The target is a calcineurin-like phosphoesterase domain-containing protein from Pseudomonadota.

Target sequence: MLIAQITDTHLVLGGRKLAGRFDTEAAFDRLMQSLADQPVKPDLILFSGDLCEDAGEAECLHIGRALRSLGIPVLAVPGNHDARAPMLKGLEGMVEETGSGHLCVEDASRSVTILGLDTLVDGAPQGALCTARLAWLEDALSRNSGEEILIFMHHPPIATGQGNMDAIALGEGRPRFAELVAGHGGIKGILCGHMHRAITGSLAGVPVFIASSASHQLALDLREGQPYRFSTDPAQYALHIVEPGKPIVSHLVTV

Starting minibinder sequence: DRIEELIADLNAQIARFPVLDDGEKEYIDYEIAASARGYGPEVFEEPSRRFLKALGYSPDSDLGRFLAEARRRIEEVRAEVAAERARR

Structure prediction before any mutation:
């Protein structure tokens, strides 16, 4: 199964440039063209959050229409810049609402079960897995006992060494999440966004893949206490080769 | 609207700080906009403190005072917009 991971498009319509510099609409158009031009069509798109810069309904509707035109199934979760109501409206068929109102998704119809986690905290840049979201995850893992699982989420559950962004990664629920990951035994990987950098690591022996932004990147800085800075690195997304009984193989695609 | 006018005004004031390079201005411009449009003024505080420390400026410097005033203005305008929306 070939999975395209896209993340952190931060779409703004109406001609405004992000930070006075980044044309996120043009970057999104190039992303759509790159996905359409892939010589091997992805079987699934996973959108790991921060679809829209300002949680806009118009931006979510625009994204949903563009993604549907690709003819590839899509699953999405919110990032810290998104809001749930606009995503439910604009990304119908690509998001699912739980009984607690979170946007967690399960697709068990594939050779590897896909779980998407909502890590959004309204009004905050850091993520969380509250009691309700952890209960949903625990239940989904129990239903898929003995299955191979791929998780995707916006906020990374690991420290990356980029301290300015680590401070706003996954916060509440992180220790319990690690316990659930360790205890299942079938989790093949955890796909994340948020960091605007391509980063690999692990959690409880499970690979963690943080994809770079499909719009704009942050400069590497491993020093303590530094503000982040935008880089000139190109927009990217990831292609993951996901097969039962085999490790995930990941490719970065420059847009 | 009131939020976009505030952002434009604050960005114009930052552009006139000769001690900042273009990358530093971009960072502050983005943090002001993110705080004004979405997160609110409290999330601006921590990035501001790290920025001042990294550049070696005290909170009492011209830049430090500007950032503190920017936070206050963001709080004020967001409260005004919220009050106007509640009356609709």
């Amino acid at each position: 199964m070939l999975i395209a991971q896209i993340t952190d498009t931060h779409l703004v319509l109406g001609g405004r440039k992000l930070a006075g510099r980044f044309d996120t609409e043009a970057a999104f158009d190039r992303l759509m063209q790159s996905l359409a031009d892939q010589p091997v069509k992805p079987d699934l798109i996973l959108f790991s959050g921060d679809l829209c810069e300002d949680a806009g309904e118009a931006e979510c509707l625009h994204i949903g229409r563009a993604l549907r035109s690709l003819g590839i199934p899509v699953l999405a979760v919110p990032g810290n810049h998104d809001a749930r109501a606009p995503m439910l409206k604009g990304l119908e068929g690509m998001v699912e609402e739980t009984g607690s109102g979170h946007l967690c998704v399960e697709d068990a119809s594939r050779s590897v079960t896909i779980l998407g986690l909502d890590t959004l905290v309204d009004g905050a840049p850091q993520g969380a897995l509250c009691t309700a979201r952890l209960a949903w995850l625990e239940d989904a893992l129990s239903r898929n006992s003995g299955e191979e699982i791929l998780i995707f989420m916006h906020h990374p559950p690991i420290a990356t060494g980029q301290g300015n962004m680590d401070a706003i990664a996954l916060g509440e629920g992180r220790p319990r999440f690690a316990e659930l990951v360790a205890g299942h035994g079938g989790i093949k990987g955890i796909l994340c966004g948020h960091m605007h950098r391509a980063i690999t690591g692990s959690l409880a022996g499970v690979p963690v893949f943080i994809a770079s932004s499909a719009s704009h990147q942050l400069a590497l800085d491993l020093r303590e206490g530094q503000p982040y800075r935008f880089s000139t690195d190109p927009a990217q997304y990831a292609l993951h080769i996901v097969e039962p009984g085999k490790p995930i193989v990941s490719h970065l695609v420059t847009v | 609207d009131r939020i976009e006018e505030l952002i434009a005004d604050l960005n114009a004031q930052i552009a006139r700080f000769p001690v900042l390079d273009d990358g530093e201005k971009e960072y502050i411009d983005y943090e002001i906009a993110a705080s004004a449009r979405g997160y609110g003024p409290e999330v601006f505080e921590e990035p501001s403190r790290r920025f001042l420390k990294a550049l070696g400026y005290s909170p009492d410097s011209d830049l430090g005072r500007f950032l503190a005033e920017a936070r206050r203005r963001i709080e004020e305008v967001r409260a005004e917009v919220a009050a106007e929306r509640a009356r609709r």

All structures and binding outcomes described here were computed rather than measured.

## Mutant 1: G23A+Y30W+Y39T

The starting design served as the first reference. It had no reliable pose on the target, so no partners could be assigned to Gly23, Tyr30 or Tyr39 in its second helix. For the G23A+Y30W+Y39T mutant, the predicted strength of binding shrank. The pose remained uncertain, leaving no contacts to explain the decline, and the mutations were dropped.

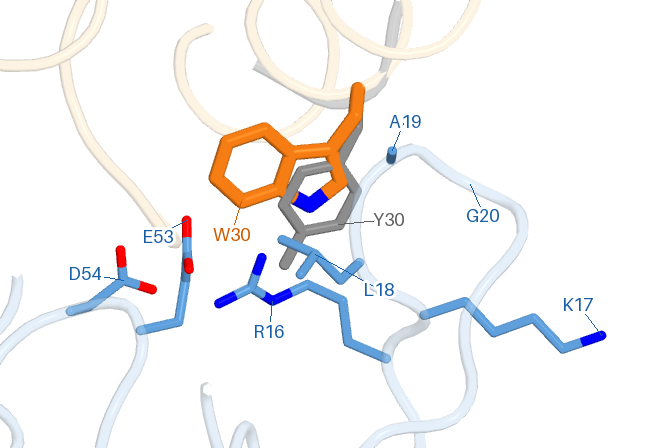
Y30W near target Leu18, Glu53 and Asp54, with the old binder laid onto the new pose (old side chain gray, new one orange, target residues blue). Only one of the repeated predictions is pictured each time, with dashes for its possible hydrogen bonds; the discussion ignores those that don't recur across predictions.

## Mutant 2: E26D+R50F

Binder Glu26 in helix 2 was shortened to aspartate, and Arg50 in helix 3 became phenylalanine; neither had known partners. Modeling suggested that, upon E26D+R50F, the binder lost affinity for the target. Again no dependable pose emerged to show why, and the reference stayed.

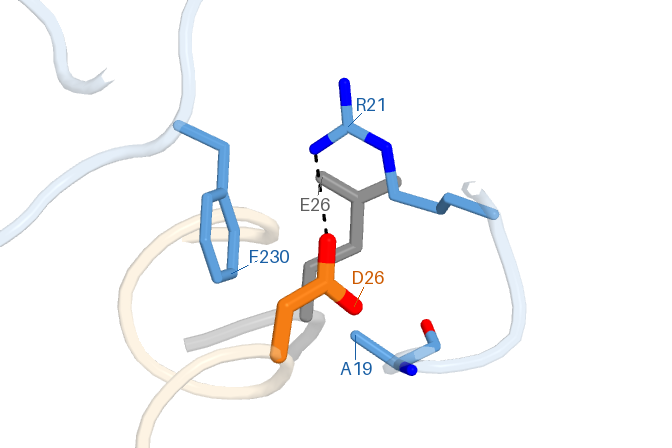
E26D with target Ala19, Arg21 and Phe230.

## Mutant 3: E26M+R50E+A54L

Still without a pose to define their partners, binder Glu26 became methionine, Arg50 reversed its charge, and Ala54 in helix 3 grew to leucine. This binder was a weaker predicted hit than the reference. Its placement was also unresolved, so no single mutation could be blamed, and none was kept.

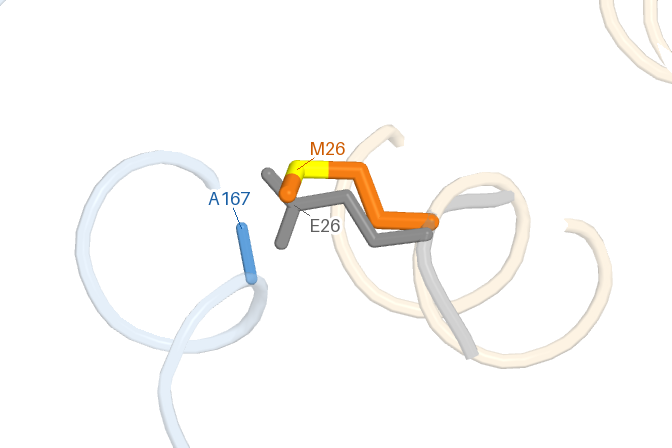
E26M near target Ala167, with the old binder laid onto the new pose.

## Mutant 4: R16Q

Binder Arg16 in helix 1, likewise without assignable contacts, was replaced by neutral glutamine. For the R16Q mutant, the predicted strength of binding grew greatly, and it became the reference.

The binder now had a defined pose, yet Gln16 made no lasting contact with the target. The effect was presumably indirect, perhaps through the binder's fold or charge distribution.

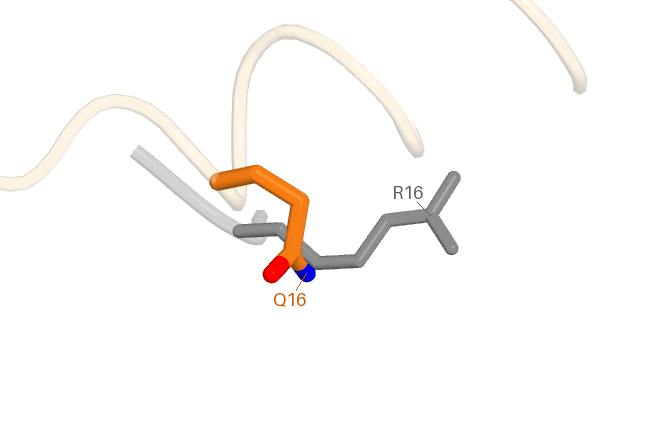
R16Q, with no target residue close enough to be drawn.

## Mutant 5: E5A+G38R+R88Q

These mutations changed binder Glu5 in helix 1, Gly38 in helix 2 and Arg88 at the C-terminus, none of which had a steady partner on the target. Modeling suggested that, upon E5A+G38R+R88Q, the binder gained affinity, and all three were carried forward.

Ala5 and Gln88 remained out of contact. Binder Arg38, however, hydrogen-bonded to the backbone of target Asn80 and Asp82 and lay against target His81. Arginine's long side chain can reach into a loop and donate hydrogen bonds to its carbonyls, which glycine has no side chain to do. This was the likeliest source of the gain, although G38R was never tested alone.

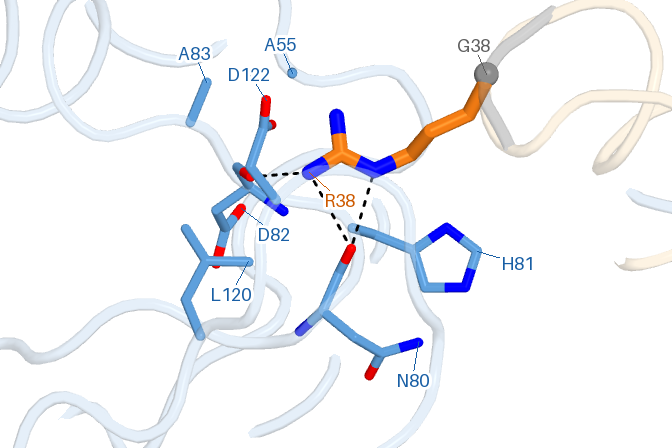
G38R with target Asn80, His81, Asp82 and Asp122.

## Mutant 6: E80R

Binder Glu80, in helix 4, had no persistent contact with the target, and E80R reversed its charge. This binder was a far weaker predicted hit than the reference and was discarded.

It no longer had a reliable pose. Interface contacts did not explain this, though the reversal may have upset charge pairing within the binder.

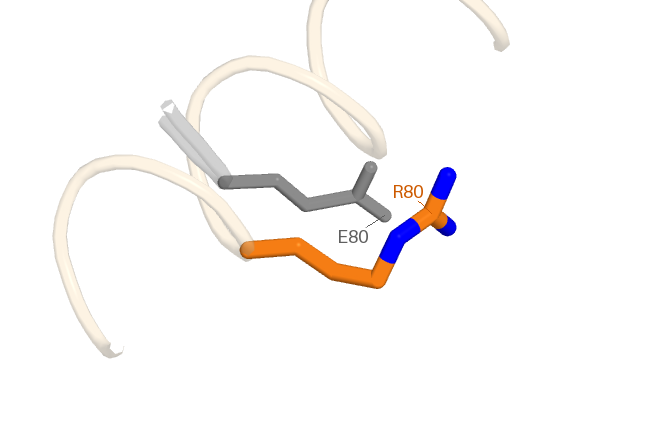
E80R, with the mutant laid onto the earlier design's pose and no target residue close enough to be drawn.

## Mutant 7: P18D+D29S

Binder Pro18 lay in the loop after helix 1 and Asp29 in helix 2, and neither engaged the target consistently. For the P18D+D29S mutant, the predicted strength of binding grew, making it the new reference.

Neither new residue picked up a partner, so the contacts gave no reason for the gain. The pair may have altered how the loop and helix presented neighboring side chains.

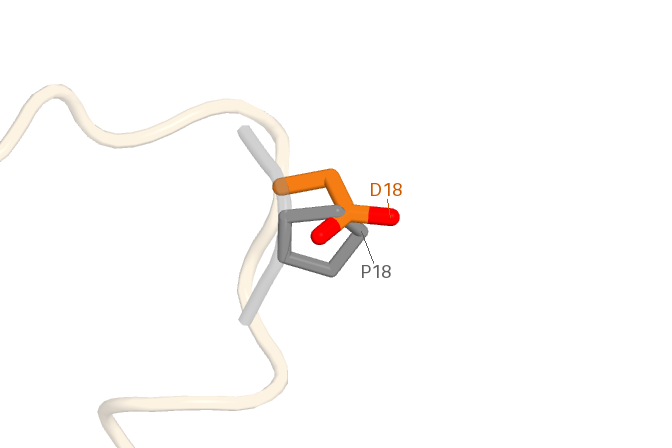
P18D, with no target residue close enough to be drawn.

## Mutant 8: E31F

Binder Glu31, in helix 2, rested against target Tyr228 and formed a hydrogen bond with it. Modeling suggested that, upon E31F, the binder lost much of its affinity for the target, and Glu31 was retained.

Phe31 still touched target Tyr228, but its ring could not form the hydrogen bond. The site therefore appeared to need a polar partner, for which aromatic packing was no substitute.

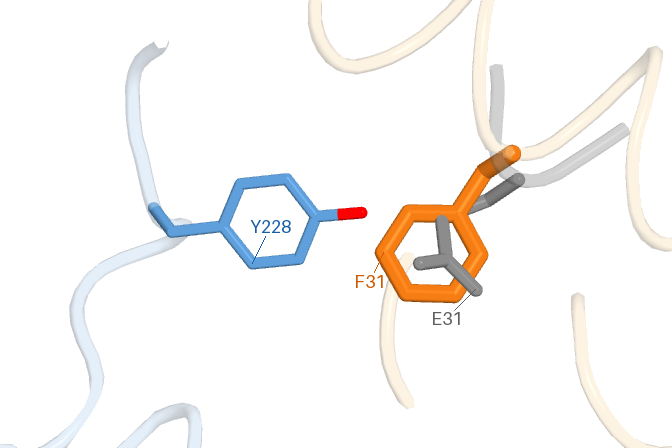
E31F with target Tyr228.

## Mutant 9: D21S+E26D

Binder Asp21, in the loop before helix 2, formed a salt bridge with target Arg229. Binder Glu26 formed another with target Arg21 and also touched target Phe230. The binder with D21S+E26D was a weaker predicted hit than the reference, which stayed in place.

Asp26 preserved the contacts of Glu26. Ser21 lost its hold on target Arg229, however, and the salt bridge from binder Glu24 to that arginine vanished too. Losing this acidic pairing was the probable cause, although a cost from the shorter Asp26 could not be excluded.

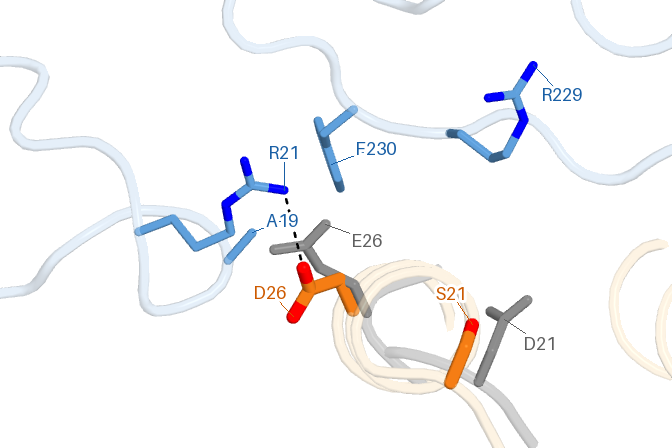
E26D and D21S with target Arg21, Arg229 and Phe230.

## Mutant 10: Y27M

Binder Tyr27, in helix 2, lay against target Pro227 and Tyr228. For the Y27M mutant, the predicted strength of binding shrank, and the tyrosine was kept.

Met27 touched the same residues, and binder Tyr30 even gained a hydrogen bond to target His81. A flat, rigid ring probably fitted the proline and tyrosine better than a flexible chain did. Keeping the same partners evidently did not guarantee equally good packing.

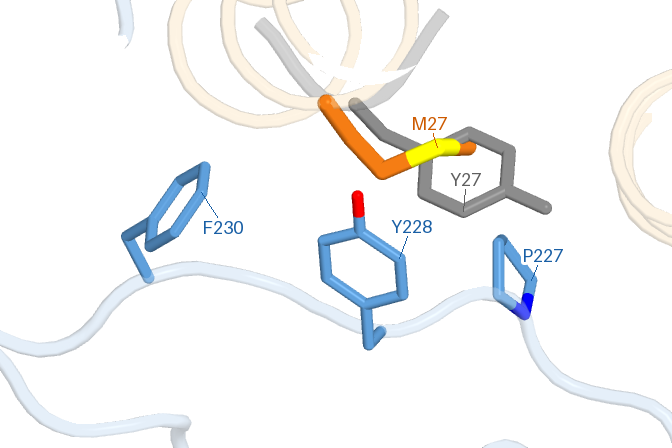
Y27M with target Pro227, Tyr228 and Phe230.

## Mutant 11: I3Y+Y39F

Binder Ile3, in helix 1, had no regular target contact. Binder Tyr39, in helix 2, hydrogen-bonded to target Asn80, including its backbone, and rested on target Gly123, Ala124 and Pro125. Modeling suggested that, upon I3Y+Y39F, the binder gained affinity, and this mutant became the reference.

Tyr3 found no partner. Phe39 gave up the hydrogen bonds and the contact with Pro125, packing instead against target Asn80, His81, Gly123 and Ala124. Nearby, binder Arg37 and Arg38 both came to touch target Asp54, and Arg38 also reached target Ala55. Removing the hydroxyl may have let this end of the helix settle closer, though I3Y could have contributed indirectly.

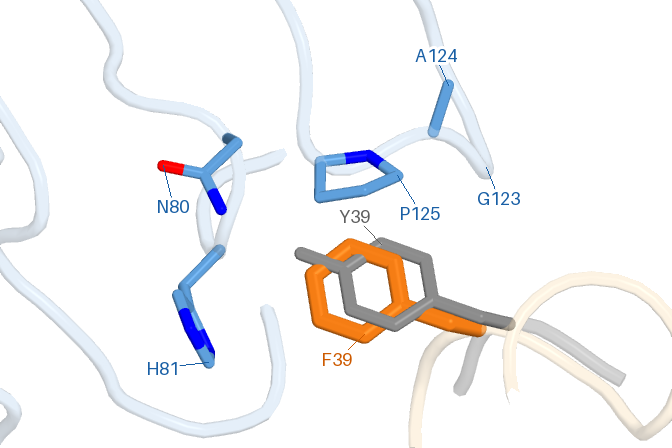
Y39F with target Asn80, His81, Gly123, Ala124 and Pro125.

## Mutant 12: R37Y

Binder Arg37, in helix 2, touched target Arg16 and Asp54, which placed it near a like charge. The binder with R37Y was a predicted hit comparable to the reference, and the mutation was not adopted.

Tyr37 kept both packing contacts without the repulsion from target Arg16. That relief may have been offset by losing attraction to target Asp54, or size may simply have mattered more than charge here.

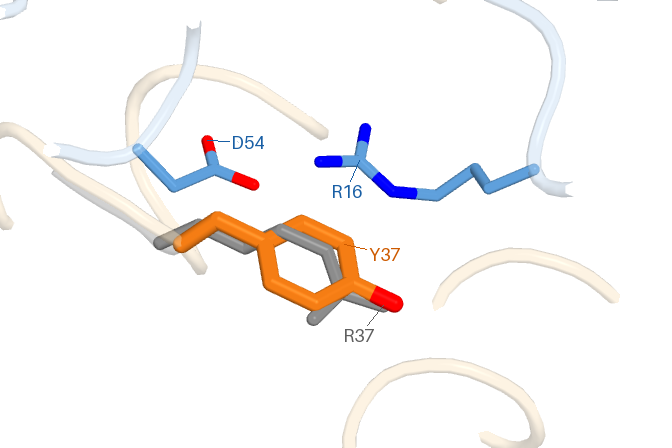
R37Y with target Arg16 and Asp54.

## Mutant 13: Y30Q+F39Y+F51R

Binder Tyr30 packed against target Leu18, Glu53 and Phe230 and hydrogen-bonded to Glu53. Binder Phe39 sat against target Asn80, His81, Gly123 and Ala124, while Phe51 in helix 3 covered target Pro227. For the Y30Q+F39Y+F51R mutant, the predicted strength of binding shrank sharply, and the reference stood.

Gln30 kept the bond to target Glu53 and touched Tyr228 and Phe230, but left Leu18. Tyr39 returned to its earlier contacts. Arg51 still met target Pro227 and added a hydrogen bond to the backbone of Gly225, while binder Glu26 touched target Phe230 again. The added hydrogen bonds apparently could not make up for replacing aromatic rings with polar chains, though the three mutations' effects could not be separated.

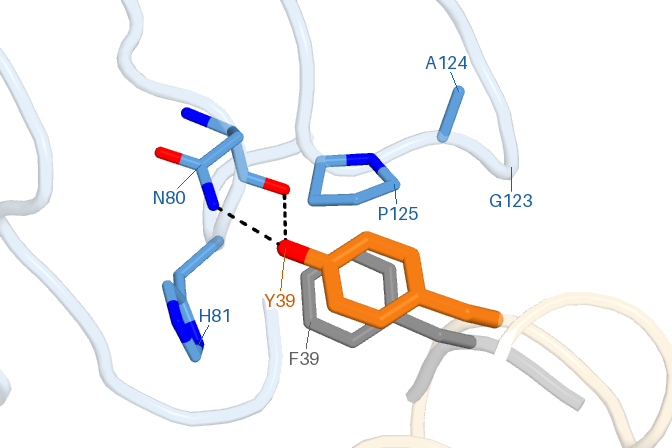
F39Y with target Asn80, His81, Gly123, Ala124 and Pro125.

## Mutant 14: E31A+R37L

Binder Glu31 packed against and hydrogen-bonded to target Tyr228, while binder Arg37 lay against target Arg16 and Asp54. Modeling suggested that, upon E31A+R37L, the binder lost affinity, and neither mutation was kept.

Ala31 no longer reached the target, and Leu37 touched only target Asp54. Binder Tyr30 gained contact with target Ala19 and a hydrogen bond to His81, and binder Ala54 met target Pro227, but these did not compensate. As with E31F, the missing bond to Tyr228 was a plausible cause, although the smaller Leu37 may have shared the blame.

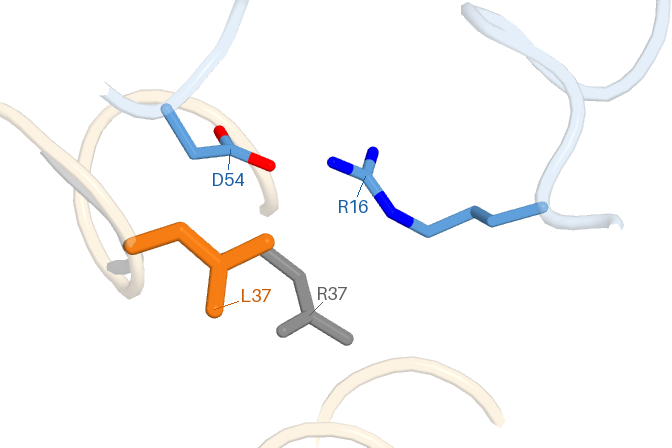
R37L with target Arg16 and Asp54.

## The resulting design

Mutant 11 was the best overall, carrying I3Y+E5A+R16Q+P18D+D29S+G38R+Y39F+R88Q. It had a confidently modeled interface and far stronger predicted binding than the starting design.

Final sequence: DRYEALIADLNAQIAQFDVLDDGEKEYISYEIAASARRFGPEVFEEPSRRFLKALGYSPDSDLGRFLAEARRRIEEVRAEVAAERARQ

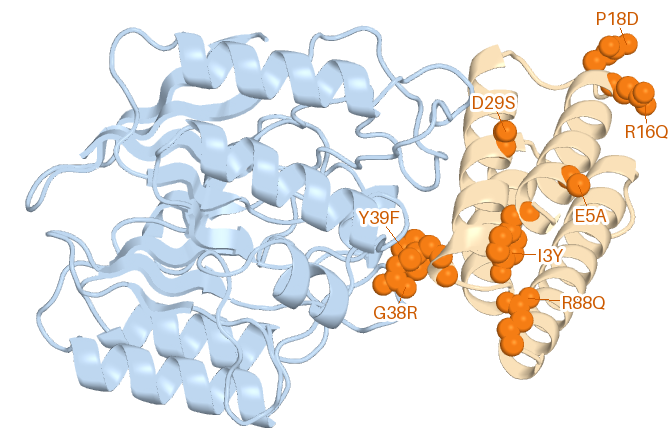
The whole final complex, with the target pale blue, the binder pale orange, and side chains that differ from the start as orange spheres.

## What the target wanted

The predictions favored a binder that laid helix 2 across the target's loops. At one end, acidic binder residues met target arginines: Asp21 and Glu24 paired with Arg229, and Glu26 with Arg21. In the middle, aromatic rings were favored, with binder Tyr27 on target Pro227 and Tyr228, and binder Tyr30 against target Leu18, Glu53 and Phe230. Binder position 31 appeared to need a hydrogen-bonding partner for target Tyr228, such as glutamate.

At the other end, binder Arg38 bonded to the target backbone from Asn80 to Asp82 and, in the final model, formed a salt bridge with target Asp122. Beside it, phenylalanine seemed preferable to tyrosine at position 39, while position 37 accepted arginine or tyrosine. From helix 3, binder Val43, Arg50 and Phe51 rested on target Pro125, Gly225 and Pro227, respectively.

The predictions argued against a nonpolar residue at binder position 31 and methionine at 27. Less certainly, they disfavored removing the acid at 21 or trading the rings at 30 and 51 for polar chains. Away from the interface, they strongly favored glutamine over arginine at binder position 16 and glutamate over arginine at 80, so positions without target contacts were not automatically safe to mutate.